Q: What is the target, and where does the binder sit on it?

A: It is an antibiotic biosynthesis monooxygenase from Pseudobythopirellula maris. The site spans helices, neighbouring strands and a loop. Every structure and outcome here is a computational prediction, and none comes from an assay.

Q: The target sequence is: MIALNVFVTAKPGFRDRFIEAGRSLFEELAKQPTFIDARLHASADEPDLVVVYERWNETKESFIANILPNPCYQPYLKLLEESGVDRKIFWLTPQGEWDSQE

The starting binder, a nanobody, is: QVQLQESGGGLVQAGGSLRLSCAASGSSSTKFKSGWYRQAPGKQRELVAAIFSDGKIIYANSVKGRFTISRDNAANTVYLQMNSLKPEDTAVYYCNVVIEGKGNFFDVYWGQGTQVTVSS

Co-folded model of the target and the binder:
């Protein structure tokens, strides 16, 4: 299992278009057998920052070989190139998770 | 700005062999992954083989033992040796390169594709 934190700062005025492109991307990615979940966030503090946390039953190598080549990435990556002014990705190994116990 | 050119496709009888080549030109950035993908009519594009910068190799189950991916770093070229070809291997074969870009993001490049047709 691998997790990703993806940080994108959009050009002013483009954040909502980028969020919508992210929604469309994850609607398609969620169909993949190894997809676990994703959480898409608009930052409360940085007005143009969008953050995604996503988890996959993949390794970094198998994600790049099997998931990243999916054509559904192309519109998202094109918008990112046109309207993303800063972007970072962190490849993460999960170390623990906690849910409410009710 | 990486440009990829596939070659070596064509028509071949079942049981035959072909060797595909993918020559890369443009940016000299280190390639994180090079790979071959194929798309048959009415199907989604699928992985055939990939080779990573550290030498790790991945094959699709349908081609293991028949296909071999290799690279020549000096020639900036990736190869796919296809042996024991079957009609089911008929597809357009695409070269793909992934380069590590800014912020640990990946830049993804695709070739134009080369047709492989295996007749029974």
């Amino acid at each position: 299992m691998i997790a990703l934190n993806v940080f994108v700062t959009a050009k002013p005025g483009f954040r909502d278009r980028f969020i919508e492109a992210g929604r469309s991307l994850f609607e398609e990615l969620a169909k993949q057998p190894t997809f676990i979940d994703a959480r898409l966030h608009a930052s409360a503090d940085e007005p143009d920052l969008v953050v995604v946390y996503e988890r996959w039953n993949e390794t970094k190598e198998s994600f790049i070989a099997n998931i990243l080549p999916n054509p559904c990435y192309q519109p998202y990556l094109k918008l990112l190139e046109e309207s993303g002014v800063d972007r970072k990705i962190f490849w993460l190994t999960p170390q623990g998770e906690w849910d409410s116990q009710e | 700005q990486v440009q990829l050119q596939e070659s070596g496709g064509g028509l071949v009888q079942a049981g035959g062999s072909l060797r595909l080549s993918c020559a890369a030109s443009g940016s000299s950035s280190t390639k994180f992954k090079s790979g071959w993908y194929r798309q048959a009519p009415g199907k989604q594009r699928e992985l055939v083989a990939a080779i990573f910068s550290d030498g790790k190799i991945i094959y699709a189950n349908s081609v293991k033992g028949r296909f071999t991916i290799s690279r020549d770093n000096a020639a900036n070229t990736v190869y796919l040796q296809m042996n024991s070809l079957k009609p089911e291997d008929t597809a357009v074969y695409y070269c793909n390169v992934v380069i590590e870009g800014k912020g640990n993001f990946f830049d993804v490049y695709w070739g134009q594709g080369t047709q492989v047709t295996v007749s029974s």

How does it meet the target?

A: Numbering runs sequentially along each chain, without an antibody scheme. Binder F32, K33, F52, V98 and F106 gather around target I64, on a helix. CDR3 also reaches the target's strands, while framework Y37 and W110 rest against target P69. Each round alters the incumbent, the best design so far.

Q: What does F52Y, in CDR2, do?

A: It is predicted to weaken binding greatly. F52 lies against target E61 and I64, and the tyrosine variant has no reliable pose. The added hydroxyl may be hard to accommodate there. F52 stays.

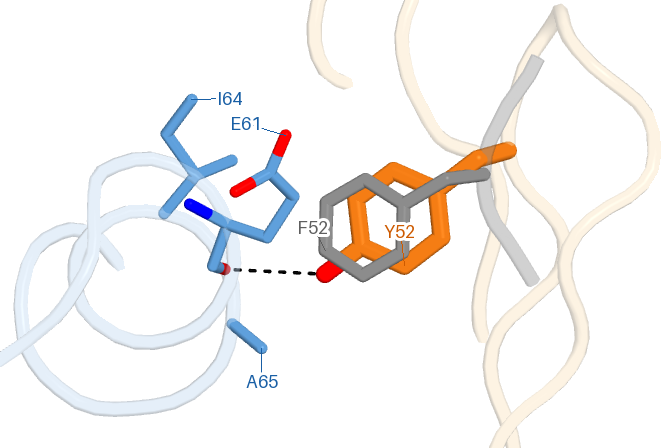
F52Y beside target E61, I64 and A65, with the old side chain gray, the new one orange and target residues blue. Throughout, dashed lines are the polar contacts of just the one model drawn; some don't hold up in repeat predictions, and the text doesn't count them.

Q: And F106P with V108L, both in CDR3?

A: The pair is predicted to strengthen binding and becomes the incumbent. Proline keeps phenylalanine's contacts with target I64, L68 and W91 but gives up K60, and binder K33 leaves target I64. The longer leucine holds target L68 and adds P69. Proline may stiffen the loop, though this round cannot divide the credit.

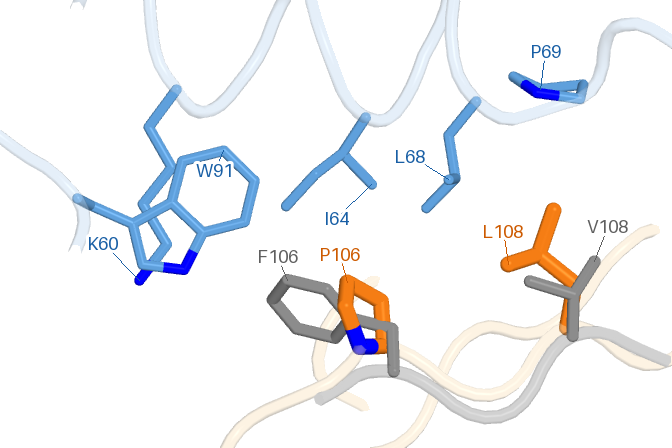
F106P and V108L with target K60, I64, L68, P69 and W91.

Q: What about F105W, in the same loop?

A: Binding is predicted to strengthen, so W105 is carried forward. It retains target V6, L80, R87 and K88 and exchanges I89 for V8, while binder E100 gains a salt bridge to target K60. The larger ring plausibly fills more of the space between strands and helix.

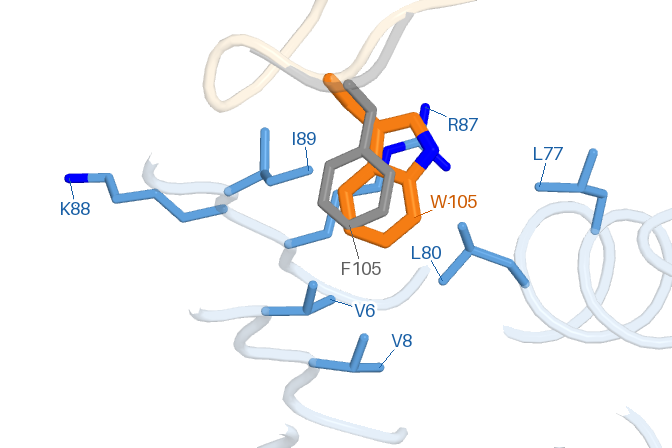
F105W among target V6, V8, L80, R87, K88 and I89.

Q: How do F52L in CDR2 and P106R in CDR3 fare?

A: They are predicted to weaken binding sharply and are dropped. In the incumbent, F52 touches target E61 and P106 touches target L68, I89 and W91. The variant cannot be placed with confidence. Arginine's charge may suit that nonpolar patch poorly, but either substitution could be responsible.

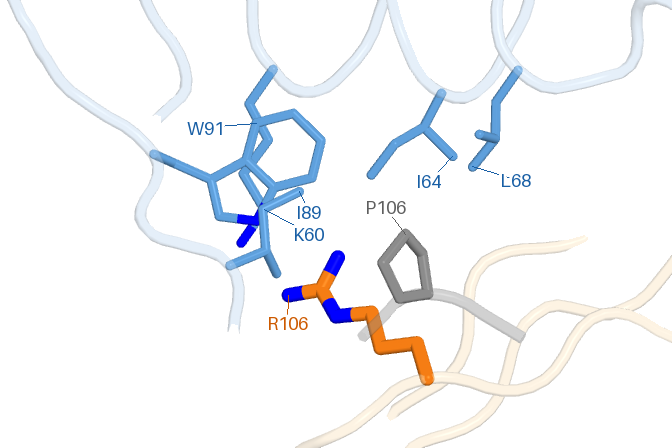
P106R laid onto the earlier design's pose, near target L68, I89 and W91.

Q: What of D54E in CDR2 with G103N in CDR3?

A: Predicted binding is about unchanged, and the incumbent stands. Glutamate, like aspartate, leaves a negative charge near target E61. Asparagine keeps glycine's backbone hydrogen bond to target I89, adds a bond to the backbone of target R87 and touches K88. Binder N104 gains a hydrogen bond to target W91, while binder K33 loses its contact with target A65. The extra contacts bring no evident benefit.

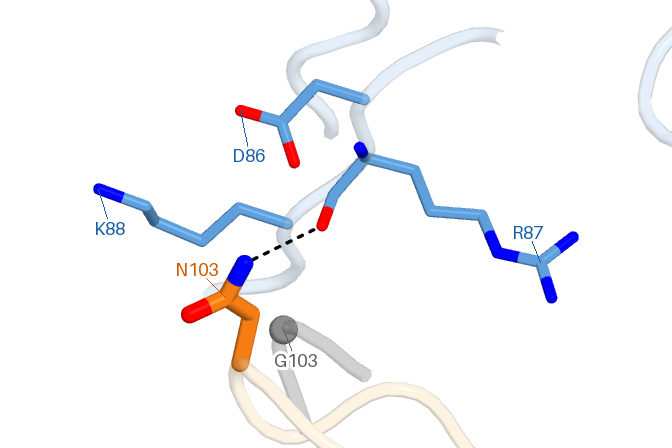
G103N beside target D86, R87 and K88.

Q: And L108M, in CDR3?

A: It is predicted to leave binding much the same, so leucine remains. Methionine covers the same target residues, L68 and P69, although binder K33 slips off target A65. Either hydrophobic side chain appears long enough.

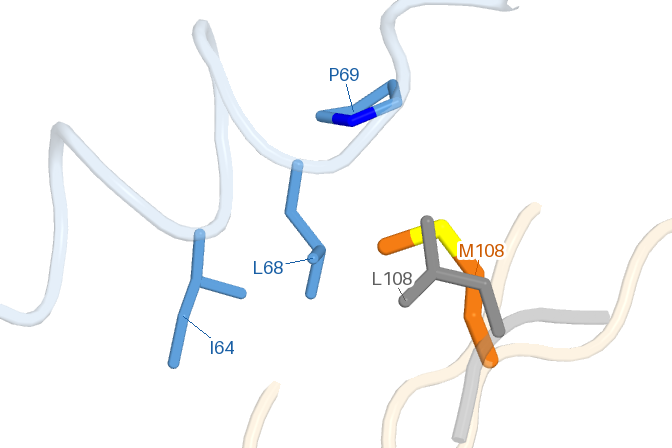
L108M with target I64, L68 and P69.

Q: What happens with G103I, in CDR3?

A: This substitution is predicted to weaken binding greatly, and glycine stays. The backbone bond to target I89 survives and isoleucine touches target K88, but binder W105 loses target V8 and binder K33 loses target A65. Since asparagine is tolerated, the trouble may be isoleucine's branching next to the backbone.

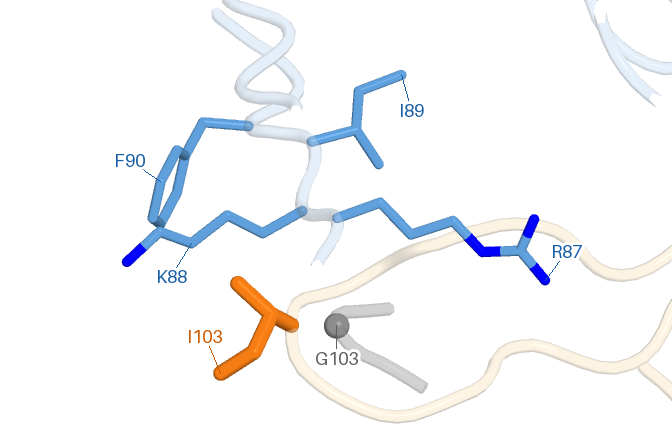
G103I beside target R87, K88, I89 and F90.

Q: What about L108V, restoring the starting residue?

A: The reversal is predicted to weaken binding, so L108 is kept. Valine touches target L68 but no longer P69. Binder K56 gains a salt bridge to target E61, and binder K33 loses target A65. Leucine and methionine both reach target P69, which suggests that this reach matters.

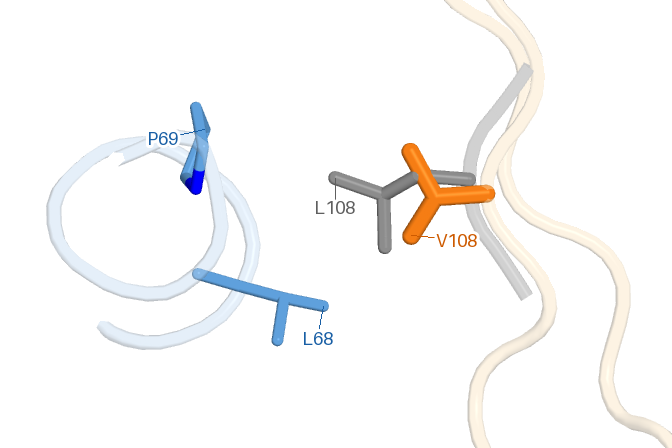
L108V with target L68 and P69.

Q: How about K33M in CDR1 with I58F in CDR2?

A: Together they are predicted to strengthen binding, and both join the incumbent. Methionine meets target A65 as lysine does, perhaps suiting that small nonpolar residue better without the charge. I58 only grazes target E61, S62 and A65, and F58 has no lasting contact. Binder F32 gains target E61 and binder P106 gains target I64. Neither substitution can be credited alone.

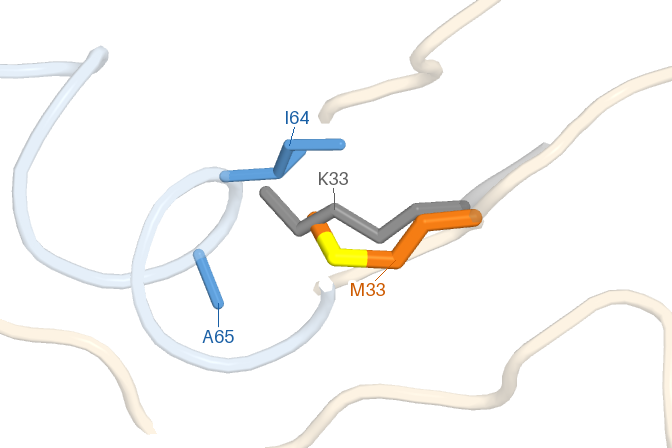
K33M beside target I64 and A65.

Q: What does P106T do in CDR3?

A: It is predicted to weaken binding and is set aside. Proline sits against target I64, L68 and W91, whereas threonine merely brushes these and I89. Binder F32 loses target E61, and binder D107 loses a salt bridge to target R87. A more polar, flexible residue may seat the loop less well.

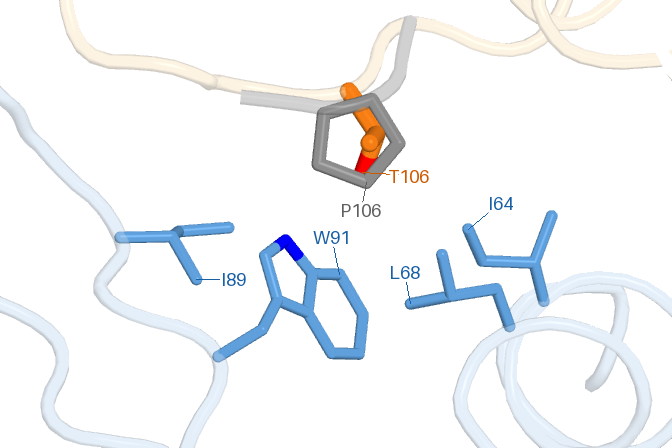
P106T among target I64, L68, I89 and W91.

Q: And V98L with W105R, both in CDR3?

A: Binding is predicted to weaken severely, so neither is kept. V98 touches target I64, and W105 lies against target V6, V8, Y76, L80 and R87. No dependable pose emerges for the variant. Arginine would bring positive charge to a mostly hydrophobic pocket beside another arginine, though leucine may contribute too.

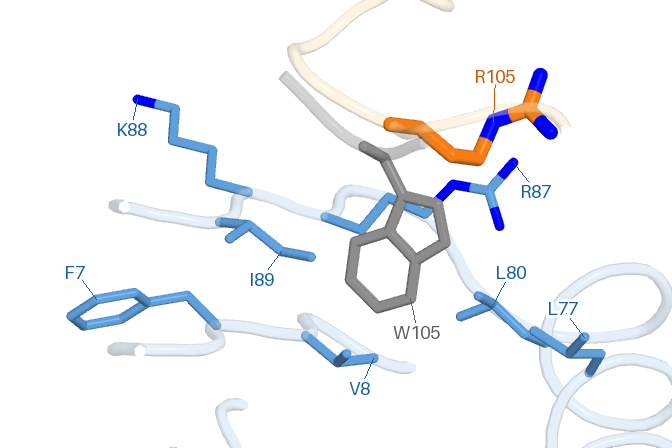
W105R laid onto the earlier design's pose, near target V8, L80 and R87.

Q: What about N104G with P106L, in that loop too?

A: This round is predicted to weaken binding, and the incumbent holds. Position 104 skims target I89 and W91 either way, and leucine keeps proline's partners, target I64, L68 and W91. However, binder E100 and D107 lose their salt bridges, and binder F32 loses target E61. Adding glycine and removing proline could each loosen the loop.

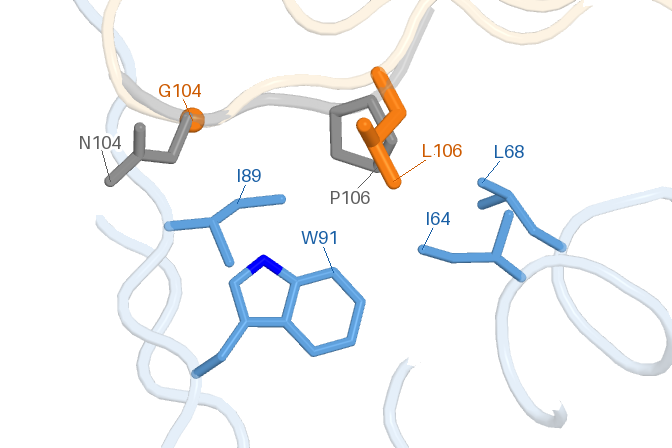
P106L and N104G with target I64, L68, I89 and W91.

Q: How does F32H, in CDR1, fare?

A: Histidine is predicted to weaken binding, so F32 stays. Phenylalanine spans target K60, E61 and I64, while the smaller, more polar ring makes no stable contact. This stretch of helix seems to favor a nonpolar ring across its side-chain carbons.

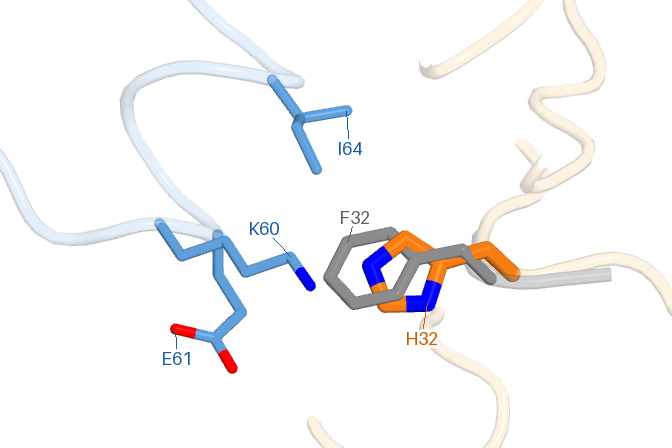
F32H beside target K60, E61 and I64.

Q: And D107G, in CDR3?

A: It is predicted to weaken binding and is discarded. Aspartate pairs with the positive charge of target R87, and glycine has no persistent contact. The missing salt bridge is the likely cause, possibly along with added flexibility.

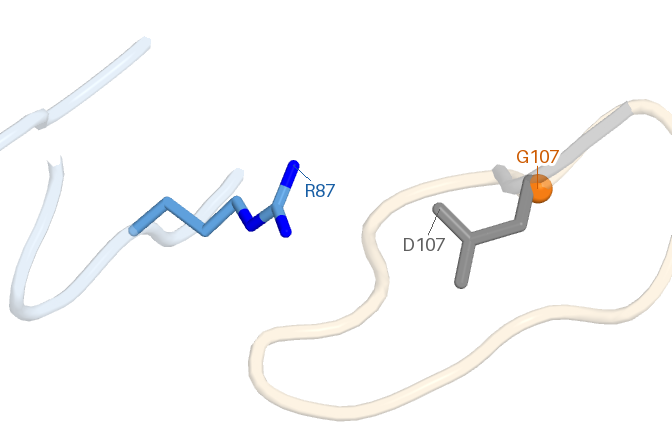
D107G beside target R87.

Q: What of M33T in CDR1 with K102D in CDR3?

A: The two are predicted to weaken binding greatly and are not adopted. Position 33 shifts from target A65 to I64, and position 102 loses its faint contact with target R87. Binder F52 gains target A65 and binder W105 gains target L68 and Y73, but binder F32 loses target K60, E61 and I64. That loss may dominate, whichever substitution causes it.

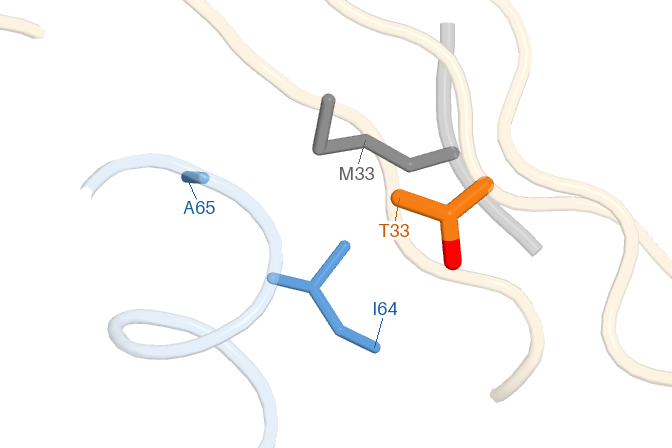
M33T beside target I64 and A65.

Q: What happens with F32Y in CDR1 and V98I in CDR3?

A: They are predicted to weaken binding sharply, leaving the incumbent in place. Tyrosine keeps target I64 but loses K60 and E61. Isoleucine only grazes target I64, where valine sits firmly, and binder P106 loses that residue. Binder K56 gains a salt bridge to target E61. Extra bulk from either substitution may upset the fit around the helix.

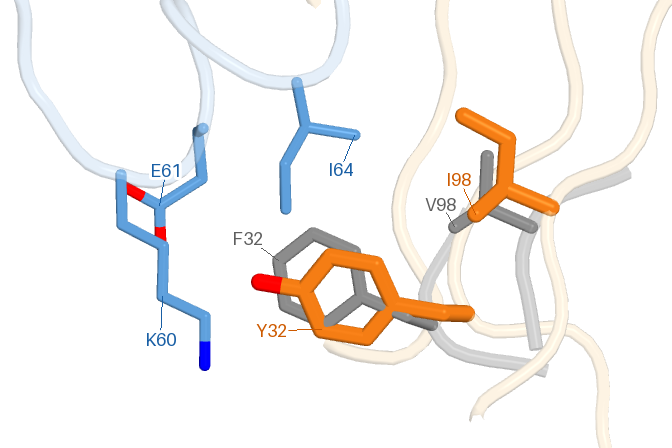
F32Y and V98I with target K60, E61 and I64.

Q: And F52R in CDR2 with P106W in CDR3?

A: Binding is predicted to weaken greatly, and both are rejected. F52 meets target E61 and P106 meets target I64, L68 and W91, but the variant has no trustworthy pose, so contacts cannot explain the result. Tryptophan may be too large, or F52 hard to replace.

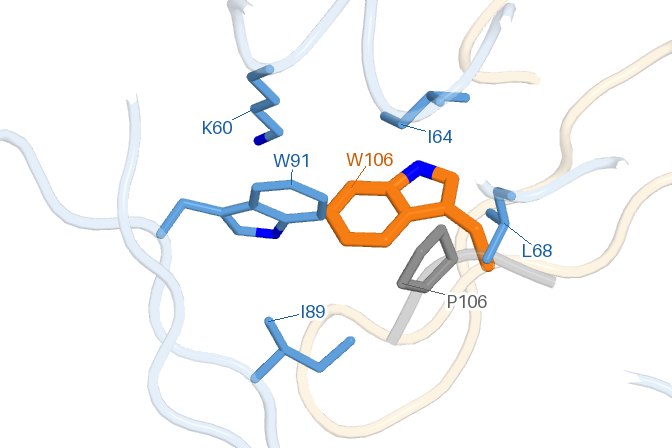
P106W laid onto the earlier design's pose, near target I64, L68 and W91.

Q: Which design is best overall?

A: The one carrying K33M, I58F, F105W, F106P and V108L. It is predicted to bind far more strongly than the start, with a confidently modelled interface.

Its sequence is: QVQLQESGGGLVQAGGSLRLSCAASGSSSTKFMSGWYRQAPGKQRELVAAIFSDGKIFYANSVKGRFTISRDNAANTVYLQMNSLKPEDTAVYYCNVVIEGKGNWPDLYWGQGTQVTVSS

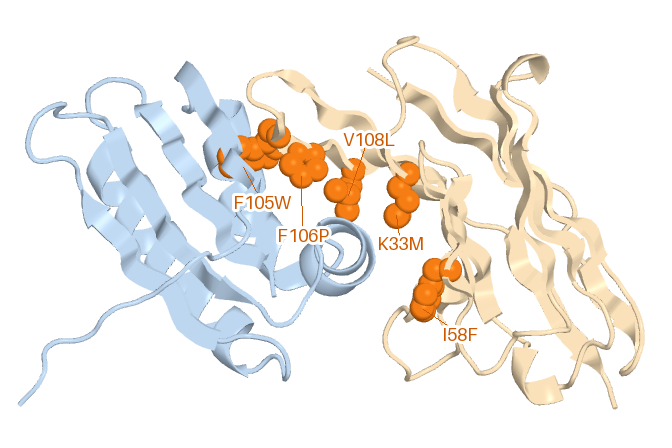
The whole final complex, with the target pale blue, the binder pale orange and side chains that differ from the start as orange spheres.

Q: What does this target want from a binder?

A: The predictions favor closely fitted nonpolar side chains with salt bridges alongside. In CDR3, that means tryptophan at 105 against target V6, V8 and L80, proline at 106 against target I64, L68 and W91, and leucine or methionine at 108 to reach target P69. Glycine at 103 suffices for the backbone bond to target I89, while acidic binder E100 and D107 pair with target K60 and R87.

Along the target helix bearing E61, I64 and A65, the favored design presents binder F32, M33, F52 and V98, with framework Y37 and W110 against target P69.

The predictions disfavor histidine at binder position 32, tyrosine at 52, isoleucine at 103, threonine at 106, glycine at 107 and valine at 108. Arginine at 105 or 106 and extra bulk around target I64 also look unfavorable, although that evidence comes only from paired substitutions.